Q: The target is an actinomycete protein with a pyridoxamine 5'-phosphate oxidase N-terminal domain: MRWQEFEQAAPRIAALARERFTQEQLVLLGTVRRDGSPRISAVECDFTAADFCVGMMTPSTKASDLLRDPRVTAHSLPPGKENPLGDVKIFGRAVEVLDRREKDVYEDAIFARLDWRPPEPYHCFAFDITSAGFVRFEDGGRRWLAWREGEAEREEFLADGPC

The starting design is an 89-residue minibinder: GIDLEEFVEDFGDEEAARIMKAFAEKNPSEKFDKFLGEAVEIMRKYRGKKSAKSYMELEAAFKKLQKKYGMDSEEEIEFFDDLIDAFFL

In silico complex, binder last:
């Protein structure tokens, strides 16, 4: 599903993900190499009206991976020593955005935050989201949220054991 | 060259220096020596900058440099992507 639908289906994970991704404006992108092995890359990200998008300048190996095999994950950046915002991950399929108007919205979002526009040529991909997760360490344990398409969003608090 | 060793000492970016050194050893040429000198200057400009804007500017600078030197083989494209990630992350 598109980001806008995901916000309705999993509002808590979507809010936490939007916070992390708008604050960082980069994600770790998981893609599939030609030989089926995993690749992790840093990529730029932002939101349009309906989509969560990533961008990468041409040529790039991660863009070639997605054009061949659209299976994708986006993970929040590694924290420093402290991780107060928690970790977010989104899984799905990458759909190339070719429409100039949609690419203009993506560029305008980046420009509004960074006073910088991605120069052409670049690839823009929107996420067709299939599952998501969140984890955060909190006082006395950790908070875990999960969602899969067709299911309700779940939350668990996993308490620390006794000393 | 000496610039790679100086880069490691000055910036502490040991993984990026290893990637550059390994590439230079596999692809010895005057063209790639000039490329490596310009790549080091880009990294000096962005040293210690971890913002999203700095990443995007770094990526743009390296892709422009890649085009300037006609480095468009699959191995060369992977080298740039690995270098950017090793330096930034």
């Amino acid at each position: 599903m598109r980001w806008q639908e995901f916000e309705q289906a999993a509002p808590r994970i979507a809010a936490l993900a939007r916070e992390r991704f708008t604050q960082e404006q980069l994600v770790l992108l998981g893609t599939v190499r030609r030989d089926g092995s995993p690749r992790i890359s840093a990529v730029e990200c932002d939101f349009t009206a309906a989509d969560f998008c990533v961008g990468m300048m041409t040529p790039s190996t991660k863009a070639s991976d997605l054009l061949r095999d659209p299976r994708v994950t986006a993970h929040s950046l590694p924290p420093g020593k402290e991780n107060p915002l928690g970790d977010v991950k989104i899984f799905g399929r990458a759909v190339e955005v070719l429409d100039r108007r949609e690419k203009d919205v993506y560029e305008d979002a980046i420009f509004a935050r960074l006073d910088w526009r991605p120069p052409e040529p670049y690839h823009c991909f929107a996420f067709d989201i299939t599952s998501a997760g969140f984890v955060r360490f909190e006082d006395g344990g950790r908070r875990w949220l999960a969602w899969r398409e067709g299911e309700a969003e779940r939350e668990e608090f996993l308490a620390d054991g006794p000393c | 060259g000496i610039d790679l060793e100086e880069f490691v000492e000055d910036f502490g970016d040991e993984e990026a220096a290893r990637i550059m050194k390994a590439f230079a050893e596999k692809n010895p040429s005057e063209k790639f020596d000039k490329f490596l000198g310009e790549a080091v200057e880009i990294m000096r400009k962005y040293r210690g900058k971890k913002s999203a804007k700095s990443y995007m500017e770094l990526e743009a600078a390296f892709k422009k440099l890649q085009k300037k030197y006609g480095m468009d083989s699959e191995e060369e494209i992977e080298f740039f992507d690995d270098l950017i990630d090793a330096f930034f992350l």

How does it sit?

A: All structures and binding effects here are computed, not measured. The binder's fourth helix runs past target L26, A42, M57, P59, L114 and W116. On its fifth, E78 forms salt bridges with target R33 and R39, and D81 hydrogen-bonds to target T61. Each step is compared with the best design so far.

Q: With E57K+K67R, is binding tightened or loosened?

A: Tightened, the predictions say, so both edits stay. Binder E57 only grazes target W116, whereas lysine packs against the ring. Binder K67 has no lasting contact, while arginine hydrogen-bonds to the backbone of target T58. Either edit could be responsible.

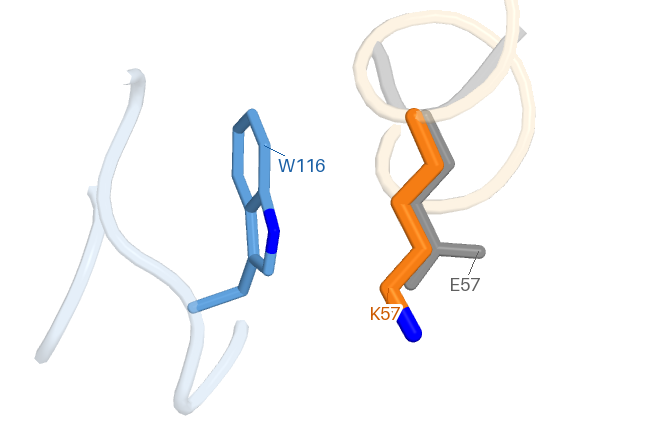
E57K beside target W116, with the old side chain gray, the new one orange and target residues blue. Dashes in these pictures mark polar contacts in a single prediction; a bond that most other predictions lack is treated as absent in the text.

Q: Does K63M make the binder less sticky toward the target?

A: Yes, much less, as modelled. Binder K63 rests on target M57 and P59 and hydrogen-bonds to the P59 backbone. Methionine, with no amine to donate that bond, keeps only the M57 contact.

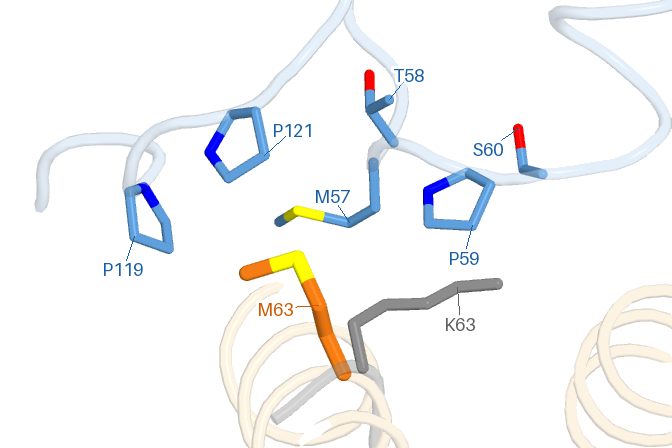
K63M among target M57, T58, P59 and S60.

Q: Does K63H favour binding or disfavour it?

A: It is predicted to disfavour it strongly. Histidine keeps the backbone bond but, like methionine, stops packing on target P59. The bond alone seems insufficient; lysine's long, flexible stem probably matters too.

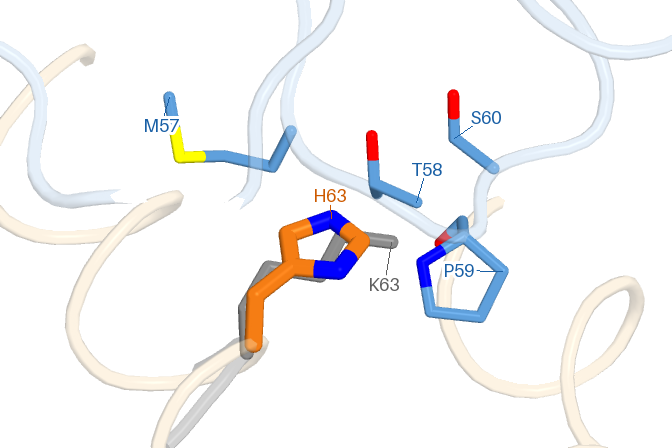
K63H near target M57, T58, P59 and S60.

Q: Does S51G+Y55F tighten or loosen binding?

A: It is computed to tighten it, and both edits are carried forward. Binder position 51 goes from no stable contact to brushing target L26. At 55, phenylalanine gives up tyrosine's hydrogen bond to the target A42 backbone, still lies against L26 and A42, and adds V43. A plain ring may suit this greasy patch, though the glycine could also contribute.

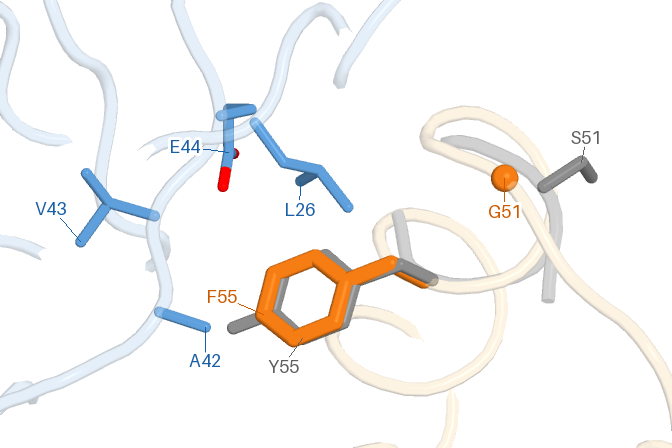
Y55F and S51G with target L26, A42, V43 and E44.

Q: Is the K57Q+K63R variant less sticky?

A: Yes, by prediction. Binder Q57 still touches target W116. R63 keeps the bond to target P59 but trades packing on M57, T58 and P59 for S60, and brings its positive charge near target K62. That may hurt, but the edits are not separated.

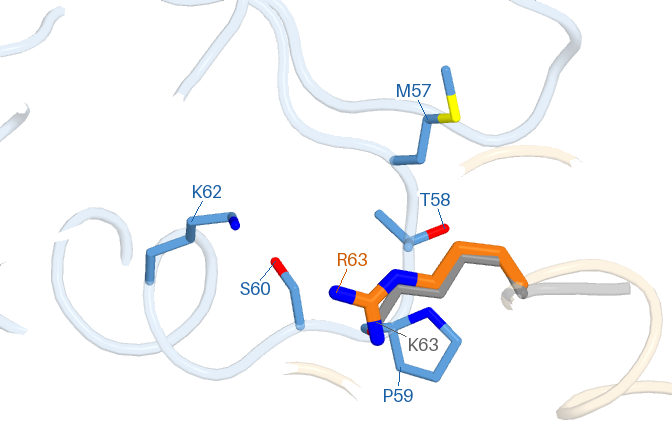
K63R with target M57, P59, S60 and K62.

Q: Is binding favoured or disfavoured by E59L+Q66M?

A: Disfavoured, in the model. Binder E59 sits near the like-charged target E44, but it also packs on target M57 and hydrogen-bonds to its backbone. Leucine removes the repulsion yet hardly reaches M57, possibly a poor trade. Binder M66 rests on target P59 as glutamine does.

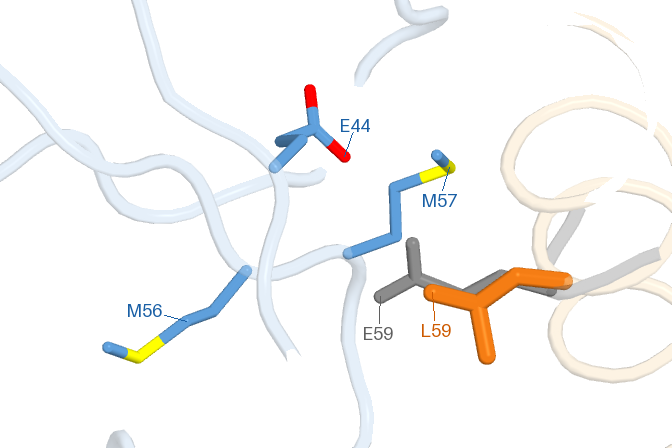
E59L beside target E44, M56 and M57.

Q: With K57I, is binding tighter or looser?

A: Looser, it is predicted. Both side chains pack on target W116, so the contacts leave this unexplained. Lysine's charge may interact well with the aromatic ring, or its unbranched chain may suit the helix better.

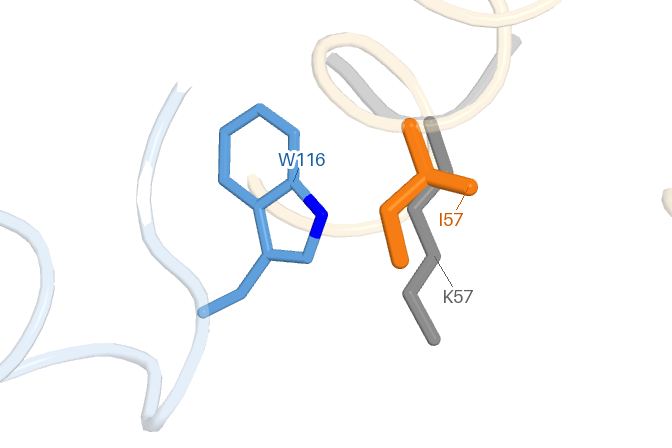
K57I next to target W116.

Q: Does the binder become less sticky with F80V?

A: No, it is expected to become stickier, and V80 is kept. Neither residue makes a lasting target contact, and binder F55 even slips off target V43. The contacts don't account for the gain; the smaller side chain might let the binder's helices settle differently.

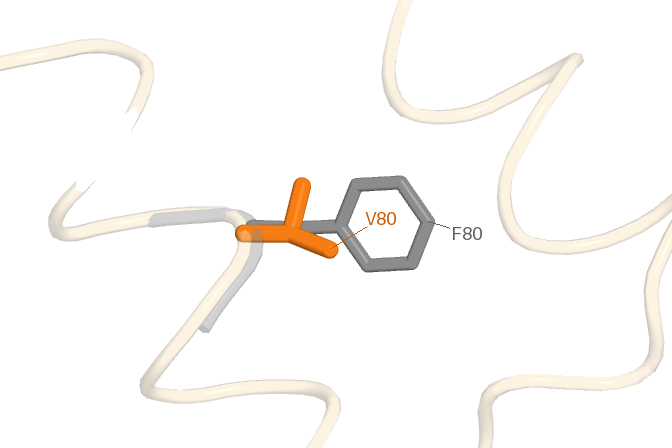
F80V, with no target residue close enough to be drawn.

Q: Does E78W+D85I favour binding or disfavour it?

A: It heavily disfavours predicted binding. Binder E78's salt bridges to target R33 and R39 give way to tryptophan leaning on R33. Binder D85's hydrogen bond to the target A42 backbone gives way to a glancing touch. Hydrophobic bulk seems a poor substitute, though each edit's share is unknown.

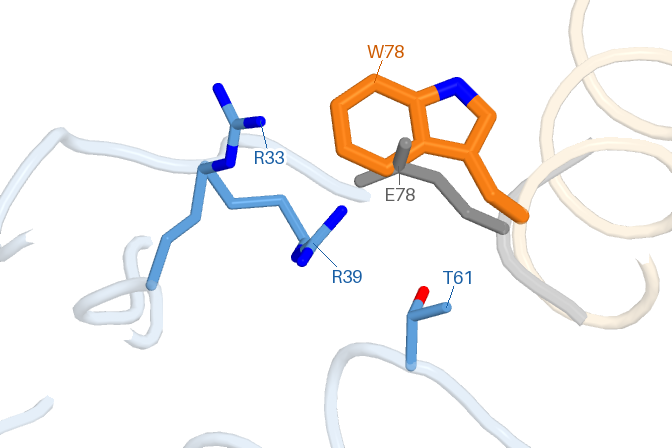
E78W with target R33, R39 and T61.

Q: Is binding tightened or loosened by K57F+E59S?

A: Loosened, going by the computation. Binder F57 still packs on target W116, but short S59 loses the backbone bond to target M57 and scarcely touches that residue. Binder K53 also leaves W116. Either edit could be costly.

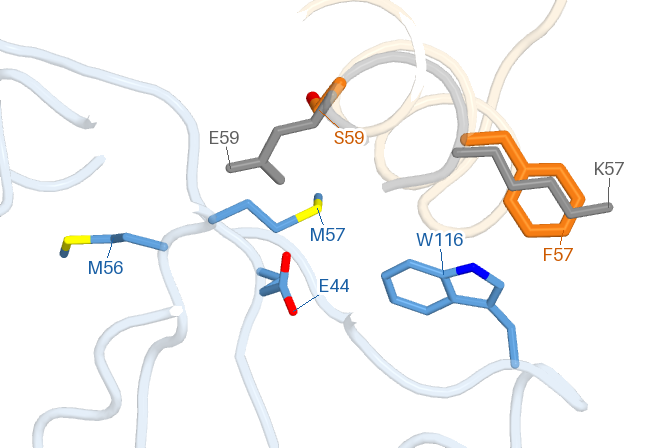
E59S and K57F with target E44, M56, M57 and W116.

Q: With Q66F+D81S, is the binder less sticky?

A: Yes, far less, in the prediction. Binder F66 keeps glutamine's contact with target P59. Binder D81 packs on target T61, hydrogen-bonds to its backbone and forms a salt bridge with target K62, whereas serine merely skims K62. Losing the acid is the likelier cause, though it is not isolated.

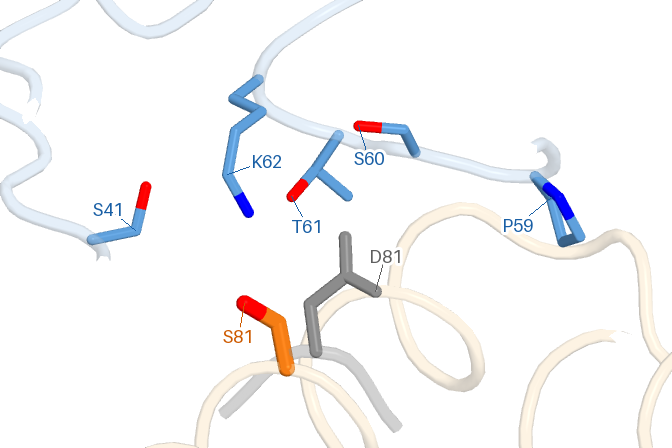
D81S near target S60, T61 and K62.

Q: Does F55L+D81A favour or disfavour binding?

A: It disfavours it sharply, as computed. The complex cannot be modelled reliably, so the new contacts are unknown. The edits remove both the binder ring lying on target L26 and A42 and the acid holding target T61 and K62, perhaps weakening two anchors at once.

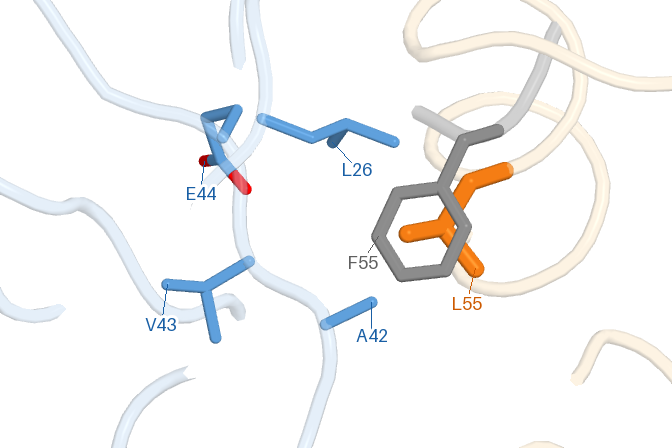
F55L with target L26, A42, V43 and E44.

Q: Does K53S tighten binding or loosen it?

A: The prediction is much looser binding. Binder K53 lies along target L114 and W116 and hydrogen-bonds to the L114 backbone. Serine keeps only the L114 packing, and farther off, binder D81 loses its salt bridge to target K62. Lysine's reach probably helps seat the binder.

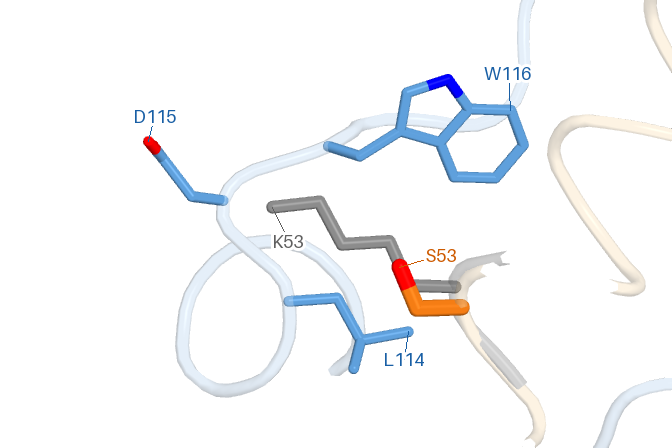
K53S beside target L114, D115 and W116.

Q: Does E59K+K63S leave the binder less sticky?

A: Yes, the modelled drop is large. Binder K59 gains a salt bridge with target E44 but loses hold of target M57. Binder S63 still touches M57 and bonds to the target T58 backbone, but abandons P59. The new charge pair apparently cannot make up for the losses.

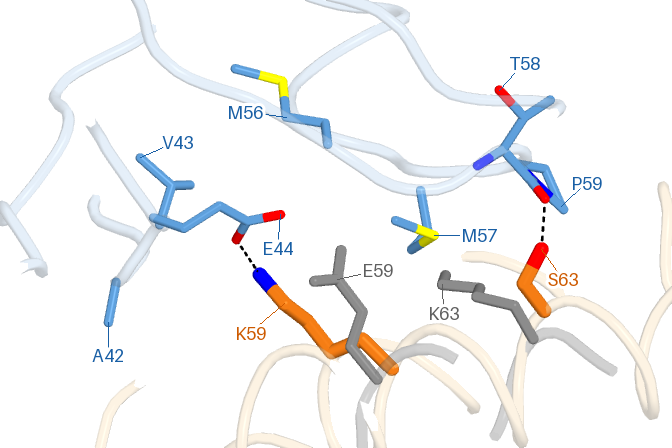
K63S and E59K with target E44, M57, T58 and P59.

Q: Does M56Q favour binding or disfavour it?

A: Disfavours it, according to the model. Binder M56 packs on target E44, M57 and W116. Glutamine hydrogen-bonds to E44 and stays on W116 but loses M57, while binder K53 and K57 come off W116. This spot seems to prefer a flexible nonpolar side chain.

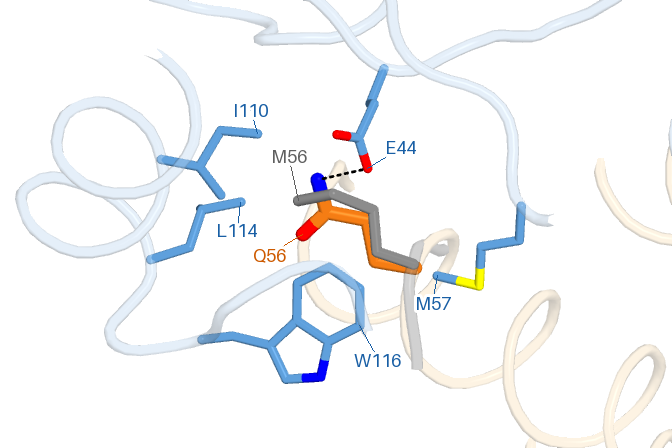
M56Q among target E44, M57, L114 and W116.

Q: Which design is best overall?

A: The one carrying S51G+Y55F+E57K+K67R+F80V. It is predicted to bind far better than the start, with a confidently modelled interface.

Its sequence is: GIDLEEFVEDFGDEEAARIMKAFAEKNPSEKFDKFLGEAVEIMRKYRGKKGAKSFMKLEAAFKKLQRKYGMDSEEEIEFVDDLIDAFFL

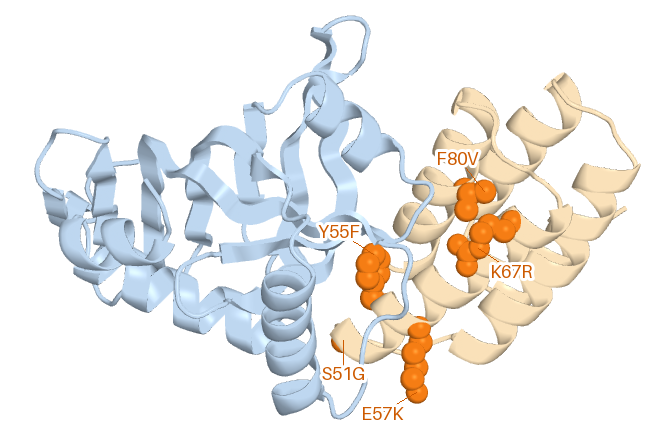
The final complex, with the target pale blue, the binder pale orange and side chains that differ from the start as orange spheres.

Q: What does this target want from a binder?

A: The predictions favour long side chains on the fourth helix. Single edits support binder K53, M56 and K57 around target W116, and K63, which both packs on target P59 and bonds to its backbone. They also favour valine over phenylalanine at binder position 80, away from the target.

Paired edits suggest, less firmly, a phenylalanine at binder 55 over target L26 and A42, with glycine at 51, and an arginine at 67 reaching the target T58 backbone. They also support four binder acids: E59 at target M57, E78 at R33 and R39, D81 at T61 and K62, and D85 at A42.

The predictions argue against shortening the lysines, swapping those acids for hydrophobic or small residues, or giving up packing on target M57 for a polar contact with E44.